# Side-chain replacements in a minibinder against a Mycobacteriales HicB protein

An isoleucine sits where a strand meets a largely nonpolar helix face on the target, a protein of a HicB family toxin-antitoxin system from Mycobacteriales.

Target sequence: MIHIPDIDGLTQARRLNEVTDMARSLIAISTDTTFEDVDIEVASIRMDSPHFTELLGKAEDIQDRRSQLRQLEEGLRRDSREFAYYLHAEGVPVRDIGELLGVTPQRVSQLLNET

Starting 84-residue minibinder: SKKKLSARLSLIVSVAEGGGDPEELEYNMMGILFNQVVIQGVEQLLEQADDDDEEMKERIRRVLRASRRALASYQRRWAEVAAQ

Predicted structure:
């Protein structure tokens, strides 16, 4: 029977940060530079297994796609709010603003009352 | 201006029924990881160093040699403990 051990000690963010900071200190001392000027970013961590590497890649892609979706949603909300403010200030009724933006009049009212 | 370094770490996890001391395995794995980060970091600094800054390049090369020796030592010990 073959078991794969728990690698929590190697993948914990706290331990990785400790190792990275120790490495930054050695590099700064060795090159006579300031610790804060040595930036190290761990781009990825993977097990040396084709299956696990593929799983980690899929997880990263999903997180990237969620970030992109969130950015699009925020941009659309910001632009819609700006346009709603402008149209409302010009005297356009909320119902007509909704038709122009492709949202309900209730959503237009929310945009005008937010942030 | 800041310099940014990216390090990609690959870990090979091996499992054996009954094995060496888990604390000794972890200790040596941390040594492996530390030196992999140092090596990748200073390799990038060596590529970015001014061509005429020989003192800085030699400091970096000394770190590389020391870290590569340490990495090999930790890898060897990890394998010895894992084989117990």
């Amino acid at each position: 029977m073959i078991h794969i051990p728990d690698i929590d000690g190697l993948t914990q963010a706290r331990r990785l940060n400790e190792v990275t900071d120790m490495a930054r200190s050695l590099i700064a001392i060795s090159t006579d530079t300031t610790f804060e000027d040595v930036d190290i970013e761990v781009a990825s961590i993977r097990m040396d297994s084709p299956h696990f590497t593929e799983l980690l890649g899929k997880a990263e892609d999903i997180q990237d796609r969620r970030s992109q979706l969130r950015q699009l949603e925020e941009g659309l909300r910001r632009d819609s709010r700006e346009f709603a403010y402008y149209l409302h200030a010009e005297g356009v009724p909320v119902r007509d603003i909704g038709e122009l933006l492709g949202v309900t009049p209730q959503r237009v009212s929310q945009l005008l009352n937010e942030t | 201006s800041k310099k940014k370094l990216s390090a990609r770490l690959s870990l090979i996890v091996s499992v054996a029924e009954g094995g060496g001391d888990p604390e000794e395995l972890e200790y040596n794995m941390m040594g492996i990881l530390f030196n992999q980060v140092v090596i990748q970091g200073v390799e990038q600094l060596l590529e970015q160093a001014d061509d005429d800054d020989e003192e800085m390049k030699e400091r970096i090369r000394r770190v590389l040699r020391a870290s590569r020796r340490a990495l090999a030592s930790y890898q060897r010990r990890w394998a010895e403990v894992a084989a117990q």

That isoleucine is target I40. Binder strand 1 pairs with the target strand from D39 to R46, helix 1 lies against the target helix, and helix 2 reaches target T31. All structures and outcomes here come from computational prediction and assessment of the interface, not from measurement. Each variant is made from and compared with the current lead, initially the starting design.

## 1. S6D and L11E

With S6D and L11E in strand 1, the variant is expected to be a weaker binder. In the lead, binder S6 grazes target E41 and binder L11 forms a backbone hydrogen bond with target R46. The variant cannot be placed reliably, so repulsion between the new aspartate and target E41 is only a possibility.

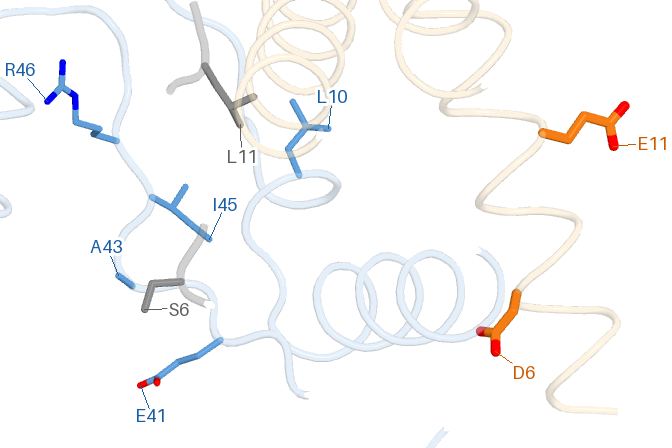
L11E and S6D laid onto the lead's pose near target E41, I45 and R46, with old side chains gray, new ones orange and target residues blue. Dashes in these pictures mark polar contacts in a single prediction; the text follows the consensus of the predictions, so the two can differ.

## 2. L5H and L33E

L5H in strand 1 and L33E in helix 1 are expected to give a weaker binder. Originally, binder L5 pairs with the backbone of target D39, and binder L33 lightly touches target L16 and V19. Both positions become more polar, but the pose is too uncertain to explain the loss.

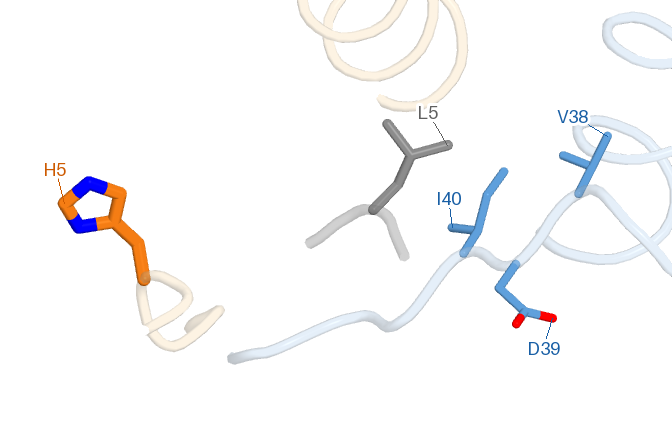
L5H laid onto the lead's pose beside target V38, D39 and I40.

## 3. L11Y and V13W

The strand 1 pair L11Y and V13W is expected to weaken binding. In the lead, binder L11 bonds to the backbone of target R46, and binder V13 rests against target M47. Two large rings may crowd this stretch, although no dependable pose is available to show it.

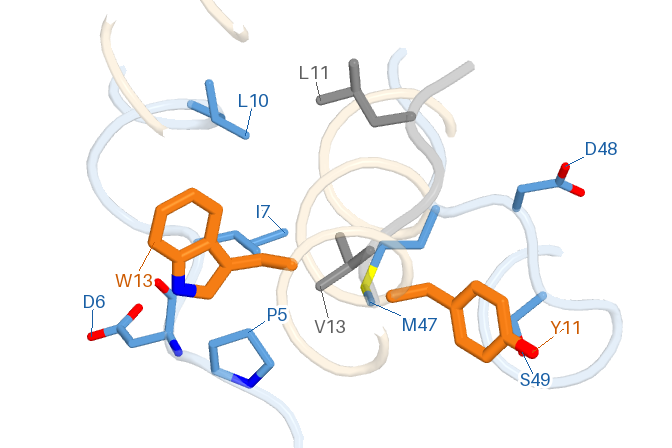
V13W and L11Y laid onto the lead's pose near target I7, L10, M47 and D48.

## 4. V42L and M56L

Combining V42L in helix 1 with M56L in helix 2 is expected to make a stronger binder, which becomes the current lead. The leucines keep their predecessors' partners, target I27 and T31 respectively. Binder L5 and I60 now also meet target T31, and binder V15 reaches target M47. The pair may seat the binder more snugly around the end of the target helix.

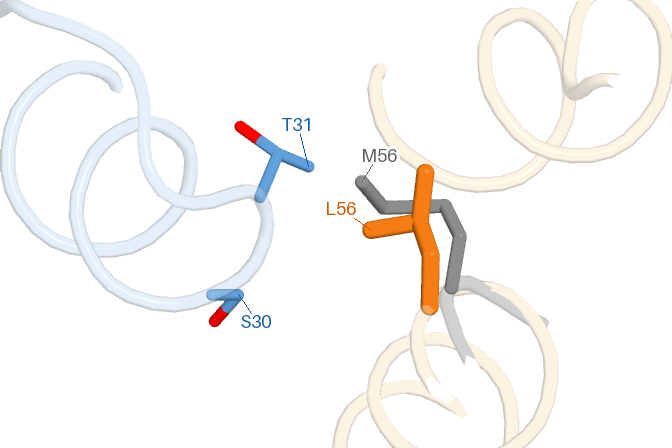
M56L beside target S30 and T31.

## 5. L9I

L9I, alone in strand 1, is expected to strengthen binding and is carried forward. The leucine lies against target I40, whereas the isoleucine touches both I40 and V42. Backbone bonds to target E41 and A43 persist, though the one to S44 goes, as does some packing by binder V13 and V15. Isoleucine branches close to the backbone, which favors a strand and plausibly suits this nonpolar patch.

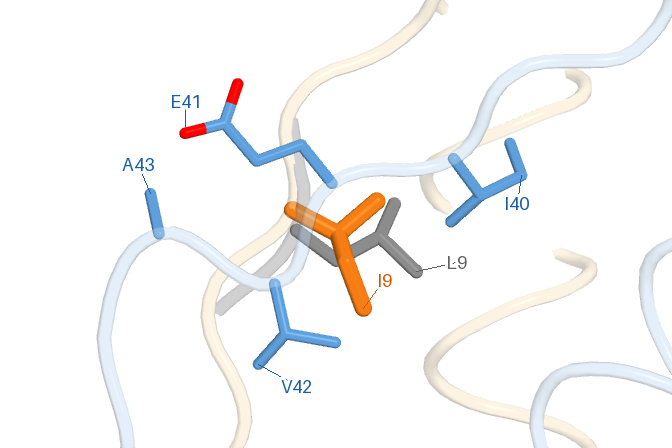
L9I against target I40, E41, V42 and A43.

## 6. S14P and V37I

A stronger binder is expected from S14P in a loop and V37I in helix 1, and both join the lead. Binder position 14 only skims target D48, before and after. Binder I37 keeps the valine's contact with target A23 and extends to T20 and I40. Its extra carbon may fill space between the target's helix and strand, while proline may stiffen the loop; their contributions cannot be separated.

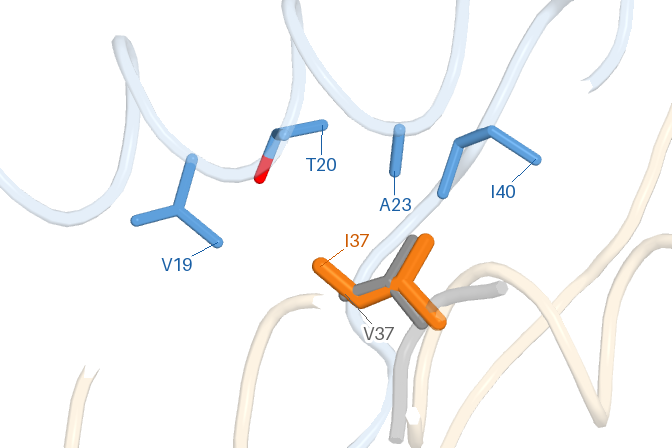
V37I among target V19, T20, A23 and I40.

## 7. S10N and L45A

The variant with S10N in strand 1 and L45A in helix 1 is expected to be a stronger binder and takes over as lead. Asparagine preserves the serine's hydrogen bond to target S44, while alanine largely gives up the leucine's contact with target T31. Binder K3 gains a hydrogen bond to the backbone of target T31, binder L42 meets target S30, and binder R59 forms a salt bridge with target D32. The smaller side chain may let these neighbors settle closer.

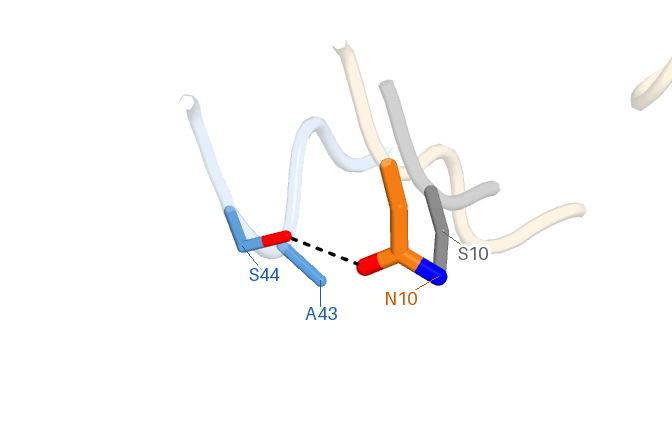
S10N beside target A43 and S44.

## 8. I9P and V13F

Placing I9P and V13F in strand 1 is expected to yield a weaker binder. Proline touches target I40 and V42 but, lacking an amide hydrogen, loses the backbone bond to target E41. Phenylalanine keeps the valine's contacts and adds target I45. The interrupted strand pairing probably outweighs the added packing.

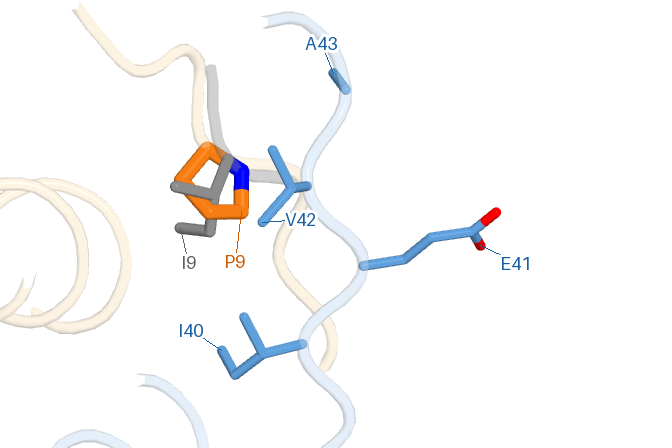
I9P near target I40, E41, V42 and A43, with the old binder laid onto the new pose.

## 9. L56I and R59E

L56I and R59E, both in helix 2, leave predicted binding about the same, and the lead stands. Isoleucine touches target T31 as leucine does. Glutamate rests against target S30 but loses the arginine's hydrogen bond to that residue's backbone and its salt bridge with target D32, suggesting that these polar contacts add little.

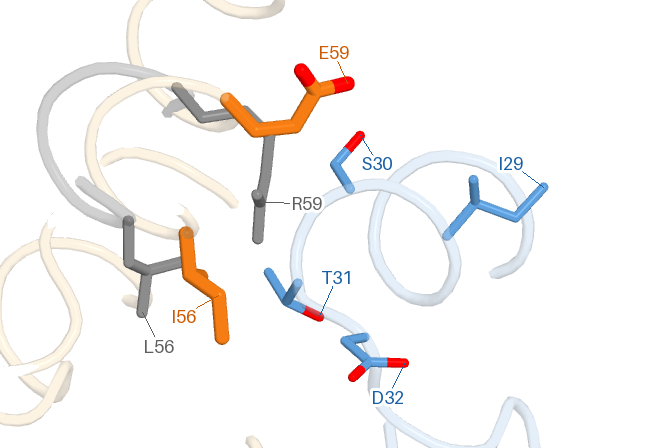
R59E and L56I beside target S30, T31 and D32.

## 10. K4R and L33F

With K4R in a loop and L33F in helix 1, the variant is expected to bind about as well as the lead and is not kept. Arginine retains the lysine's contact with target D37 and adds a salt bridge. Phenylalanine reaches target L16, whereas leucine only brushes target V19. The added contacts do not explain the unchanged outcome.

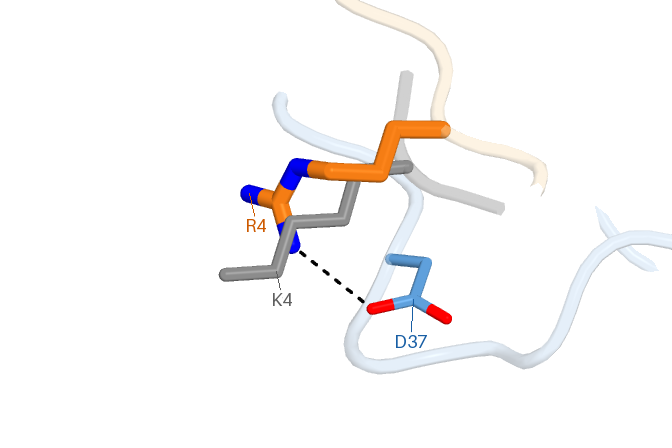
K4R beside target D37.

## 11. S6K and V13M

Little change in binding is expected from S6K and V13M in strand 1, so neither is retained. Lysine lies more closely against target D39 than serine does. Methionine keeps the backbone bonds to target R46 and D48 but shifts its packing from target M47 to I45. Binder I9 and L11 lose touch with target I40 and L16 respectively, perhaps offsetting any gain.

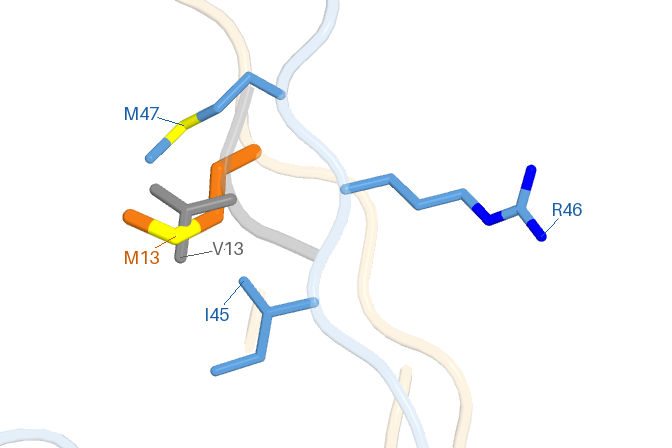
V13M near target I45, R46 and M47.

## 12. R8K and M30V

R8K in strand 1 and M30V in helix 1 are expected to give a comparable binder, leaving the lead in place. Lysine still touches target E41, but without the arginine's salt bridge. Valine scarcely reaches target R15 and V19, which the longer methionine covers. Both interactions appear dispensable here.

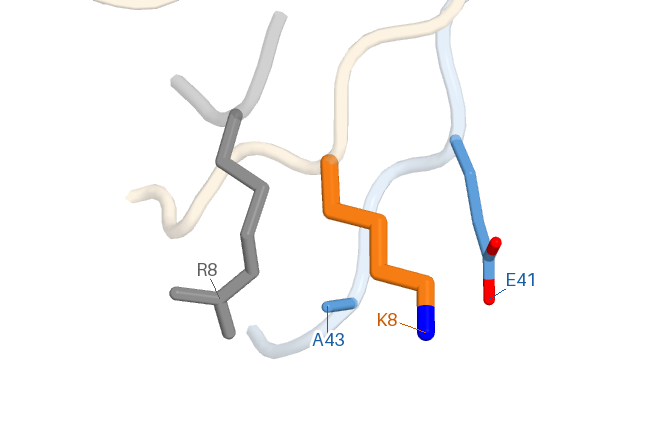
R8K beside target E41 and A43.

## 13. A7G and V13D

The strand 1 replacements A7G and V13D are expected to make a much weaker binder. Glycine keeps the backbone bond to target E41 but loses that to D39. Aspartate loses the valine's backbone bonds to target R46 and D48 and hardly meets M47. A flexible glycine and a charge beside a nonpolar side chain plausibly loosen the strand toward both ends.

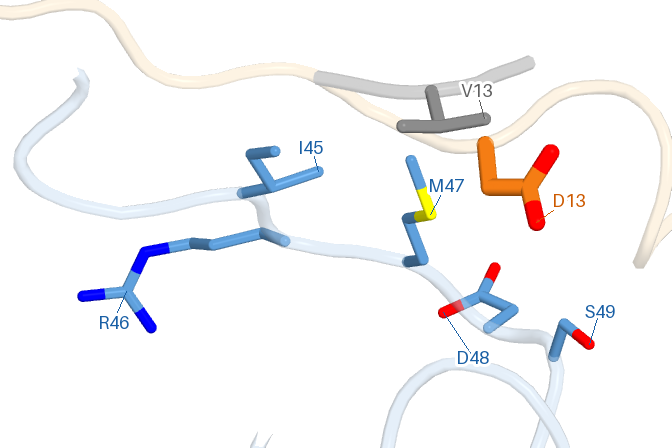
V13D near target I45, R46, M47, D48 and S49.

## 14. L5F and I9N

A weaker binder is expected when strand 1 carries L5F and I9N. Both positions keep their backbone bonds, phenylalanine adds contact with target I27, and asparagine still touches target I40. However, binder L11 comes away from target L16 and I45. A polar amide may suit the nonpolar patch poorly, or the ring may shift the strand.

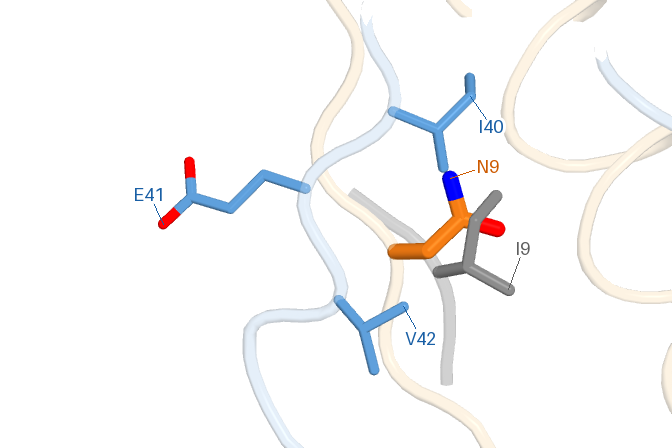
I9N against target I40, E41 and V42.

## 15. V13W and F34M

V13W in strand 1 with F34M in helix 1 is expected to bind much like the lead, which stays. Tryptophan keeps the valine's backbone bonds and contact with target M47, adding target Q12, L16 and I45. At binder position 34, methionine holds target M22 and A23 but trades L26 for V19. Bulk thus seems acceptable at binder position 13, hinting that L11Y is the difficulty in variant 3, although the backgrounds differ.

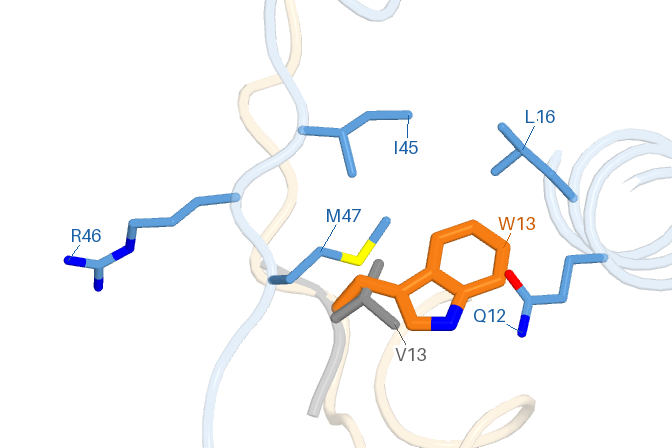
V13W among target Q12, L16, I45 and M47, with the old binder laid onto the new pose.

## 16. I9H

On its own, I9H in strand 1 is expected to produce a much weaker binder. Histidine keeps the isoleucine's contacts and adds a backbone bond to target S44, while binder L11 loses target L16. These changes hardly account for so large a drop. A polar ring may be costly to bury against target I40.

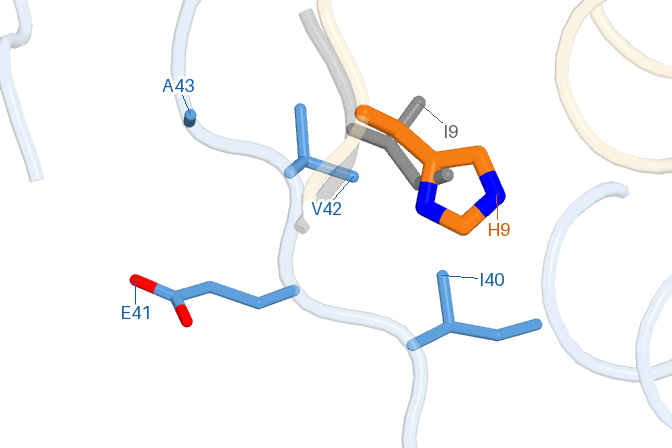
I9H against target I40, E41, V42 and A43.

## 17. L11Q and F34Q

The variant bearing L11Q in strand 1 and F34Q in helix 1 is expected to be a far weaker binder. Binder Q11 loses the leucine's packing against target L16, V42 and I45 and its backbone bond to S44. Binder Q34 keeps target M22 and gains V19 but leaves A23 and L26. Lost nonpolar burial is the likely cause, though neither replacement is isolated.

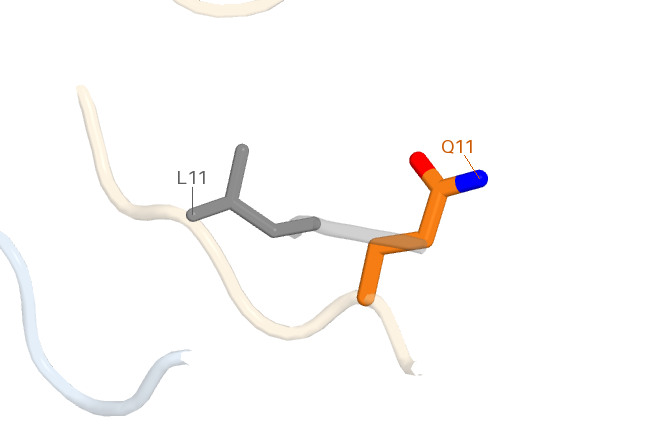
L11Q with the old binder laid onto the new pose and no target residue near enough to draw.

## 18. L5S and L11S

Predicted binding falls sharply with L5S and L11S in strand 1. Binder S5 loses the leucine's backbone bonds to target D37 and D39. Binder S11 stays paired with target S44 and R46 but no longer reaches L16, V42 or I45. The short, polar side chains probably leave the strand poorly anchored.

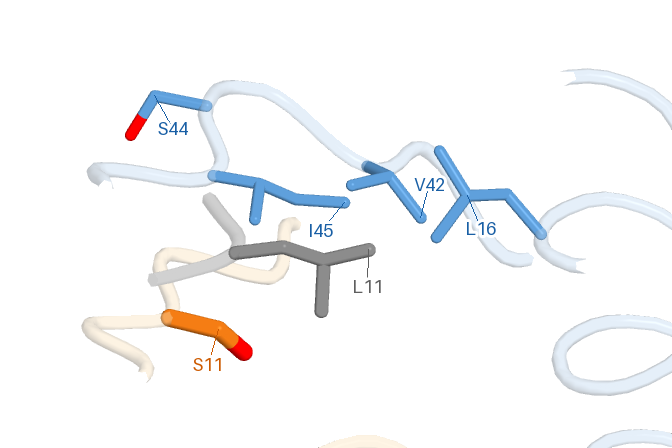
L11S near target L16, V42, S44 and I45.

## What the predictions favor

Variant 7 is the best design overall and is expected to be a much stronger binder than the start. It carries L9I, S10N, S14P, V37I, V42L, L45A and M56L.

Final sequence: SKKKLSARINLIVPVAEGGGDPEELEYNMMGILFNQIVIQGLEQALEQADDDDEELKERIRRVLRASRRALASYQRRWAEVAAQ

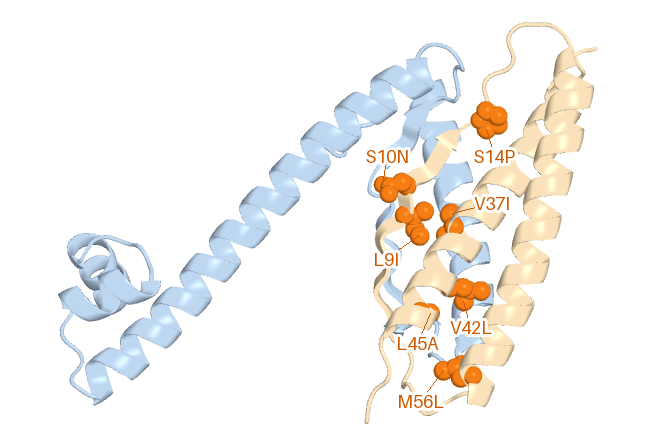
The final complex, with the target pale blue, the binder pale orange and side chains that differ from the start as orange spheres.

The predictions favor a binder strand paired along target D37 to D48 and anchored by nonpolar side chains. The clearest preference is at binder position 9, against target I40, where single replacements place isoleucine above leucine and far above histidine. Leucine appears best at binder position 11, covering target L16, V42 and I45, and at binder position 5, although both are only ever changed alongside another residue. Binder position 13 accommodates valine, methionine or tryptophan.

Along the target helix, the favored surface is also nonpolar: binder F34 or methionine over target M22 and A23, binder I37 at target T20 and A23, binder L42 at target I27, and binder L56 or isoleucine at target T31. Binder N10 and A45 are favored as a pair, as are P14 and I37. Variants that add or remove a salt bridge at binder positions 4, 8 or 59 by direct replacement change predicted binding little.

The predictions argue against polar or charged side chains at binder positions 5, 9, 11 and 13, and against proline or glycine within the paired strand.